Target, a DinB family protein from Bacillales: MRTILNMYNHLEWANQRILELLQSIEFENEKAIRLFSHILLAEQVWFTRLKGEDSSQISIWSDIDVAACAKIAKQNEESYSLLLKELTNSDLDLIISYKNSKGKEFVTSVGDILTHIALHGQYHRGQINQLVRRNGIEPVNIDYITLVR

Starting design, a 92-residue minibinder: SVVFSKEQKERFLKLFRQGLALAKAKGPEVAPEMEAAGIRGARNVLEQGNLEKLIRQVMIVFSFDEKTVKRMRQMTLDEIADEMQGHLDENQ

A model of the two together, with the target as the first chain:
Amino acid sequence: MRTILNMYNHLEWANQRILELLQSIEFENEKAIRLFSHILLAEQVWFTRLKGEDSSQISIWSDIDVAACAKIAKQNEESYSLLLKELTNSDLDLIISYKNSKGKEFVTSVGDILTHIALHGQYHRGQINQLVRRNGIEPVNIDYITLVR
Amino acid sequence: SVVFSKEQKERFLKLFRQGLALAKAKGPEVAPEMEAAGIRGARNVLEQGNLEKLIRQVMIVFSFDEKTVKRMRQMTLDEIADEMQGHLDENQ
């Protein structure tokens, strides 16, 4: 549990830094905002799956603005904070059943799902930094080691 | 919480492992580590005596519907194992 909690402390910090970057840009970067909204919507989909609920109504690709991203980020932070507070180490080995967007069924452990969410966000935050740098904007440091040292 | 005998736990885990193998062969995508995690998860829940979590894990592995899950809440571990065995017999 300690490592999972540290990964989610990083996720919250990194999402906040990306949000602040996107809020500071004089011209809206549609591609960067779309990637950030994808991170946040994927967090919602996985949260719904972890609860054992149907996620079919949640789109992971949507054209939303930065203000909507801010609201979803806060909502996700609250949802995952409550979930992680109630989880025990033994719960990480429990398995979850879910379907992907193509209707294919999967069974995955809670621990692997939680790990995937954190890694997935970091992958796309790297893409956002690369995209903003190509447009002449200084990328933001979102490295895990920066938070814990 | 419910205390199970060593024999009840061993029978349950044997059937649960067979259910995981069947699901891997015929059903959802099974990650390489999922079988080991599924066995550890089921063992931990057996040791805790947490019947609700146990039934939910059985439901996932054996693809039981909510109607069957409701019946299982009124069952002993041996009766749940009998349901698991019946499913394996019908699908192997």

The site on the target has a polar, largely acidic helical part (S90, D91, D93 and D112), a loop residue (L94), and two stretches of strand, I95 to S97 and K104 to S109, which carry the hydrophobic I95, F106 and V107. The starting binder meets it with helices 2 and 3 and with the loop leading into helix 2. Nothing here is measured: the structures are predictions, and every verdict on binding is inferred from them. Each design makes a swap in the incumbent, meaning the best design so far, and is compared with it.

The first design is Q57L, in binder helix 3, where the glutamine rests against target L94 and hydrogen bonds to the backbone of target I95. The swap is predicted to be harmful. The leucine variant cannot be placed reliably on the target, so its contacts are unknown. Leucine could in principle keep a hydrophobic contact with L94, but its side chain cannot hydrogen bond, which is the likely cost.

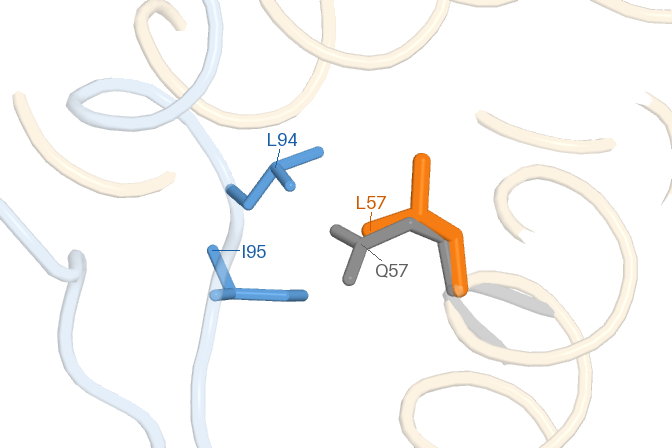
Q57L laid onto the starting pose, with the old side chain in gray, the new one in orange, and target L94 and I95 in blue. In every panel, a dashed line is a polar contact in that particular model; the description keeps to bonds found in a majority of the models.

Q57M replaces the same glutamine, with its contact to target L94 and its bond to the I95 backbone. The prediction is again harmful, with no dependable binding geometry. Methionine is flexible and closer to glutamine in shape, so the two results together suggest that the amide is what matters. The starting design remains the incumbent.

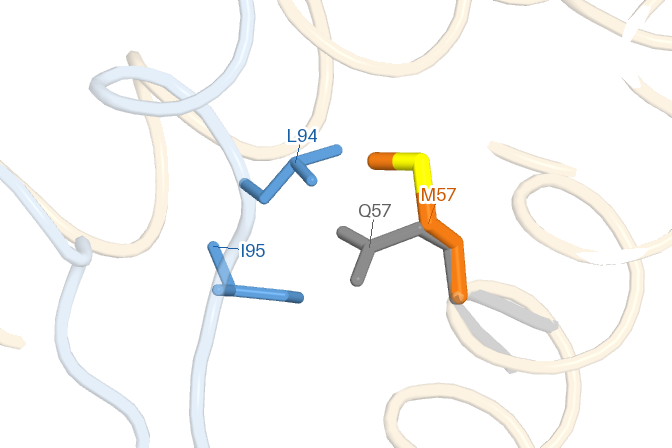
Q57M laid onto the starting pose, beside target L94 and I95.

V30I changes a binder loop residue that has no consistent contact with the target. This one is predicted to be helpful, and it becomes the incumbent. I30 now lies against target V107. Isoleucine keeps the beta branch of valine and adds one carbon, which is probably just enough reach to meet a hydrophobic neighbor.

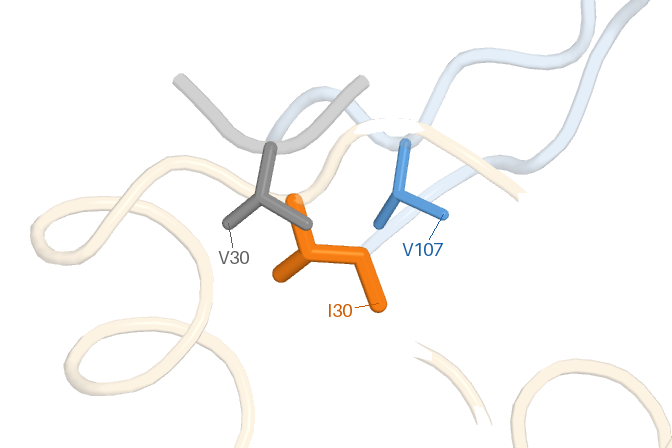
V30I next to target V107.

R40K sits in binder helix 2, where the arginine leans on target D93 and forms a salt bridge with it. Although the charge is conserved, the swap is predicted to be very harmful, and no trustworthy pose emerges. Lysine is shorter and lacks the flat guanidinium group that can offer a carboxylate two hydrogen bonds at once. The position seems to need that reach or geometry as well as the charge.

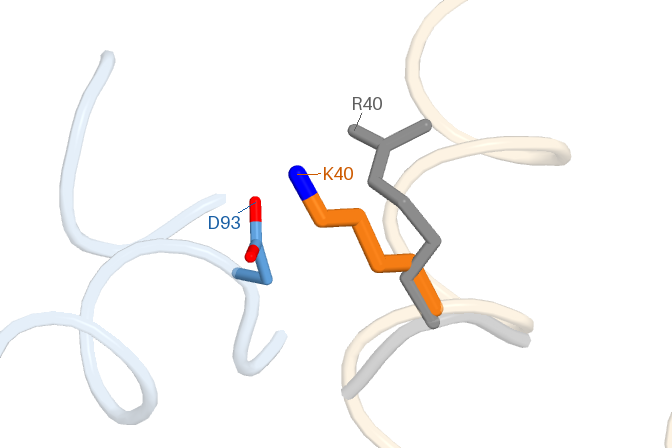
R40K next to target D93.

E29A is back in the binder loop. In the incumbent, E29 touches target K104, makes a salt bridge to it, and shares a backbone-to-backbone hydrogen bond with target E105. Alanine is predicted to be strongly harmful, leaving the binder's placement uncertain. It can still make backbone bonds in principle, so a reasonable inference is that the acidic side chain helps hold the loop against the target strand.

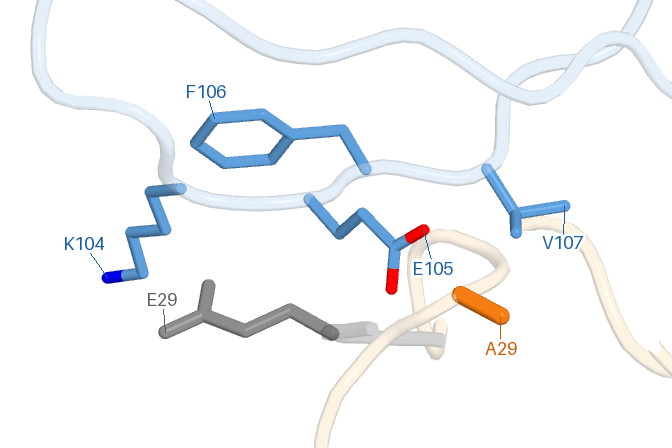
E29A laid onto the incumbent's pose, with target K104, E105, F106 and V107.

V61L alters a residue of binder helix 3 that only grazes target I95. It comes out as harmful in the prediction and is dropped. L61 does make fuller contact with I95, so the contacts do not explain the result. An added hydrophobic contact is not enough, by itself, to show that a design has improved.

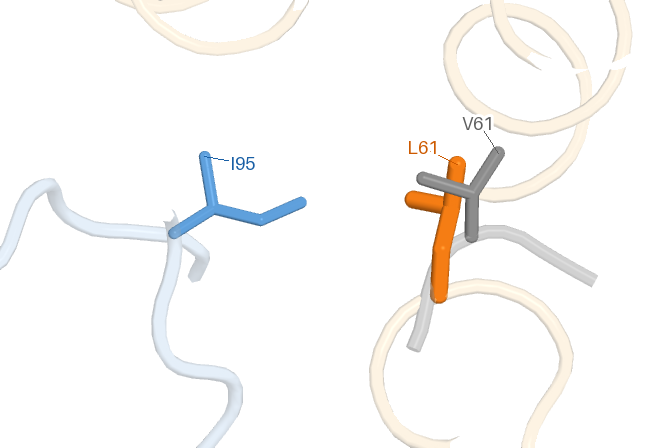
V61L beside target I95.

M34Q is in binder helix 2. The methionine, which touches target I95 and V107 in the starting design, lies against target T108 and S109 in the incumbent. The swap is predicted to be very helpful, making V30I+M34Q the new incumbent. Q34 keeps the T108 contact and adds hydrogen bonds to the S109 backbone and to the side chains of S109 and D112. This patch of the target is polar, and an amide of about the same length as methionine probably gains by satisfying groups that methionine could only cover.

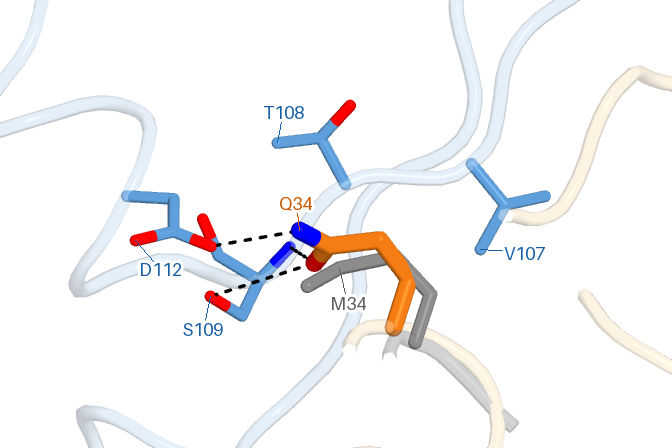
M34Q among target V107, T108, S109 and D112.

E29D shortens the acidic residue in the binder loop. In this incumbent, E29 contacts target K104 and F106, forms the K104 salt bridge, and pairs its backbone with those of target E105 and V107. The change is predicted to be harmless but brings no gain, so glutamate stays. D29 retains the salt bridge, the backbone bonds and the F106 contact. Set beside E29A, this suggests that the carboxylate matters more than the length of the side chain.

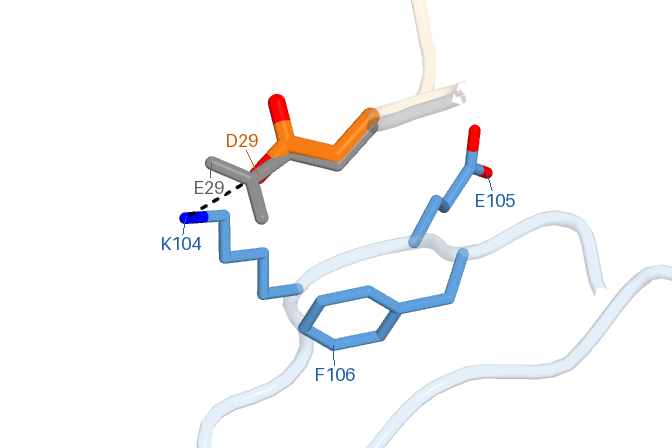
E29D with target K104, E105 and F106.

N44A trims a residue of binder helix 2 that sits against target S90. The predicted effect is neutral, and the incumbent stands. A44 only brushes S90, so the asparagine's contact apparently contributes little.

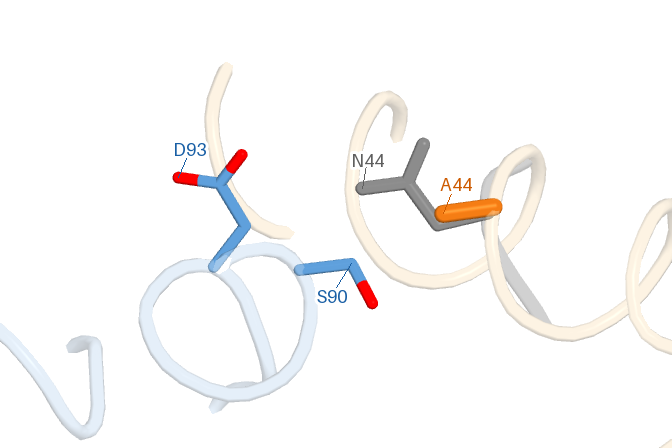
N44A near target S90 and D93.

I60V takes a carbon from a side chain in binder helix 3 that touches target I95 and S97. Valine is predicted to be harmless, with no advantage, and is not carried forward. V60 keeps both contacts and also meets target V107. Either branched hydrophobic residue seems able to cover this part of the strands.

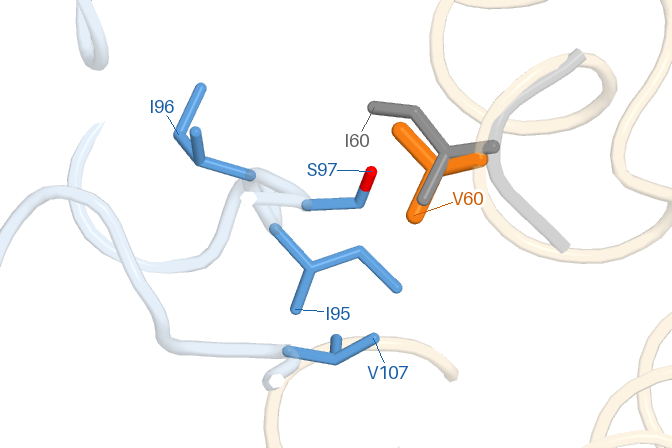
I60V with target I95, I96, S97 and V107.

G38R puts a long, charged side chain into binder helix 2, where the glycine makes only faint contact with target D93 and I95. The design is predicted to be very harmful to binding. R38 presses against target I95 and V107, and the whole binder shifts. Binder V45 gains a contact with target L94, and binder I60 with target I96 and V107, but binder P28 loses its hold on target E105, F106 and V107. Most likely there is no room for arginine in the original pose, and accommodating it costs the loop part of its grip.

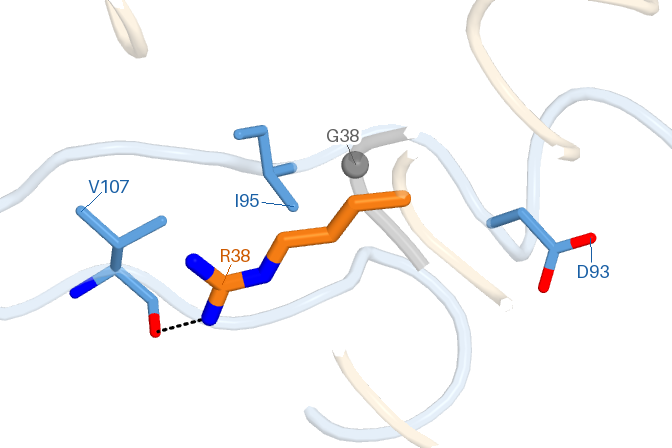
G38R with target D93, I95 and V107.

P28V replaces the binder loop proline that lies along target E105, F106 and V107. The prediction calls it helpful, and the incumbent becomes P28V+V30I+M34Q. V28 touches E105 and F106 but no longer V107, so the contacts alone do not account for the gain. One possibility is that removing the proline ring lets the loop settle better beside the target strand, since valine favors an extended backbone.

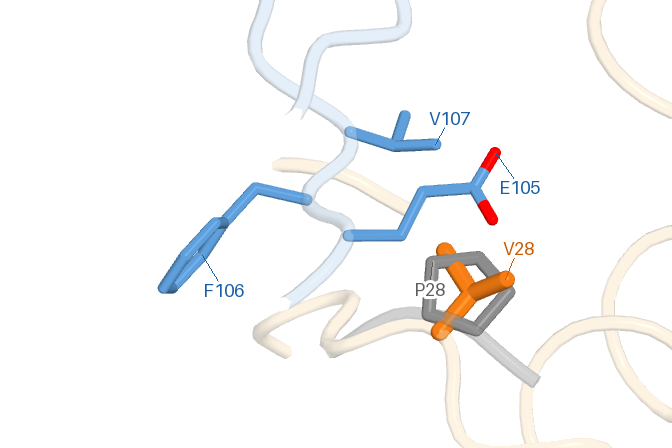
P28V alongside target E105, F106 and V107.

K67E reverses a charge in binder helix 4, at a position with no lasting target contact. It is predicted to be harmless, and the incumbent is unchanged. E67 does not engage the target either, and is presumably too distant for its charge to count.

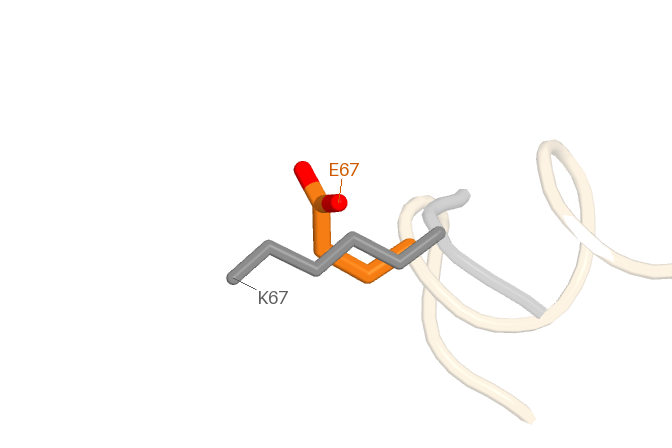
K67E, with no target residue close enough to be drawn.

E29D now returns, this time next to binder V28. The glutamate again contacts target K104 and F106, with a salt bridge to K104 and backbone bonds to target E105 and V107. As before, aspartate is predicted to be neutral, and E29 is kept. D29 preserves both contacts and the backbone bonds, though here the salt bridge is absent. That refines the earlier reading: an acidic residue near K104 may be sufficient even without a well-formed ion pair.

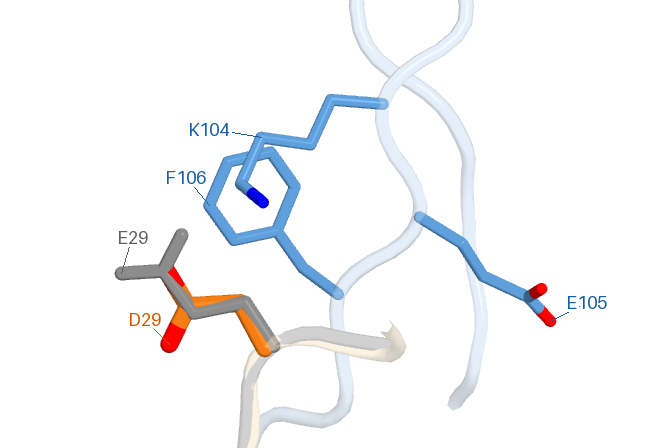
E29D in the V28 background, with target K104, E105 and F106.

F16M is in binder helix 1, where the phenylalanine just skims target I95. Predicted binding is about the same, so the swap is harmless but not adopted. M16 has no regular target contact, which suggests that the ring's glancing touch is dispensable.

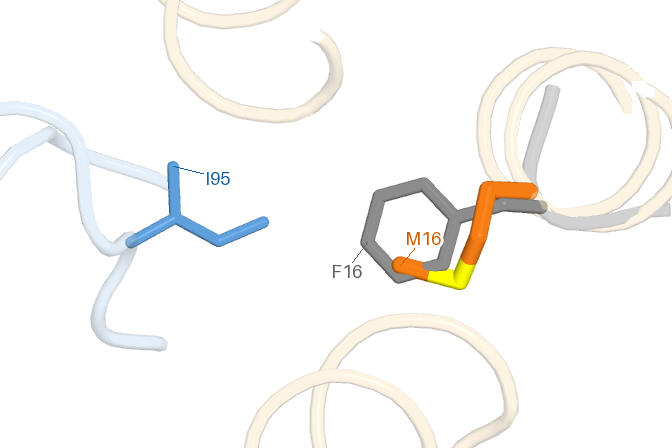
F16M near target I95.

R11Q removes a positive charge from binder helix 1, at a residue with no persistent contact to the target. This too is predicted to be harmless, and the incumbent holds. Q11 also stays clear of the target, which probably explains the lack of effect.

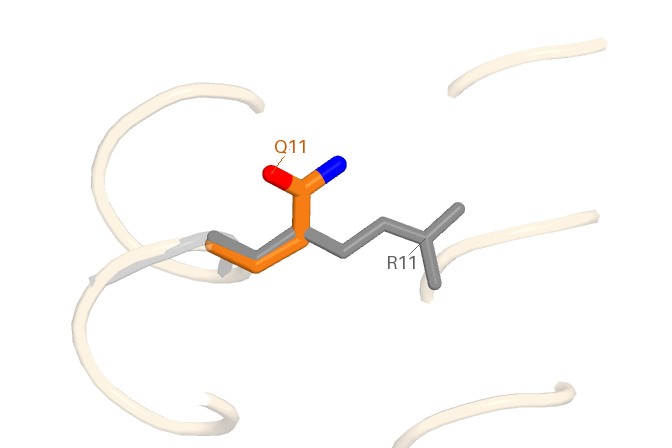
R11Q, with no target residue near enough to appear.

The best design overall is P28V+V30I+M34Q, which has a confidently modelled interface and is predicted to bind far better than the start: SVVFSKEQKERFLKLFRQGLALAKAKGVEIAPEQEAAGIRGARNVLEQGNLEKLIRQVMIVFSFDEKTVKRMRQMTLDEIADEMQGHLDENQ

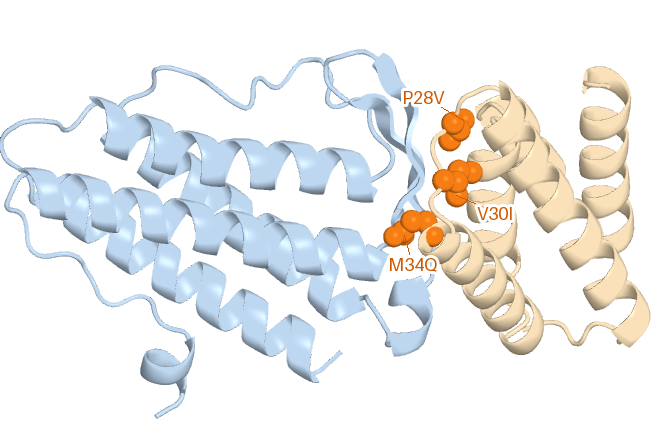
The whole final complex, with the target in pale blue, the binder in pale orange, and the side chains of binder V28, I30 and Q34 as orange spheres.

The predictions favor a binder whose loop pairs backbone to backbone with target E105 and V107. That loop does best with an acidic residue at 29 near target K104 (glutamate or aspartate), valine rather than proline at 28, and isoleucine at 30 to reach target V107. In the binder helices, they favor specific polar partners: glutamine at 34 for target S109 and D112, arginine at 40 for target D93, and glutamine at 57 for the backbone of target I95. Position 60 takes a branched hydrophobic residue, isoleucine or valine, over target I95. Binder Q48 and K53 also bond to target S90 and D91 respectively, but no swap tests their importance. Binder positions 11, 16, 44 and 67 tolerate the swaps tried.

What the predictions disfavor is trading the amide at 57 for a hydrophobic side chain, cutting 29 back to alanine, treating lysine as a stand-in for R40, or adding bulk with arginine at 38 or leucine at 61. This target is expected to reward hydrogen bonding groups matched to its polar patches and exposed backbone, with modestly sized hydrophobic side chains over I95 and V107.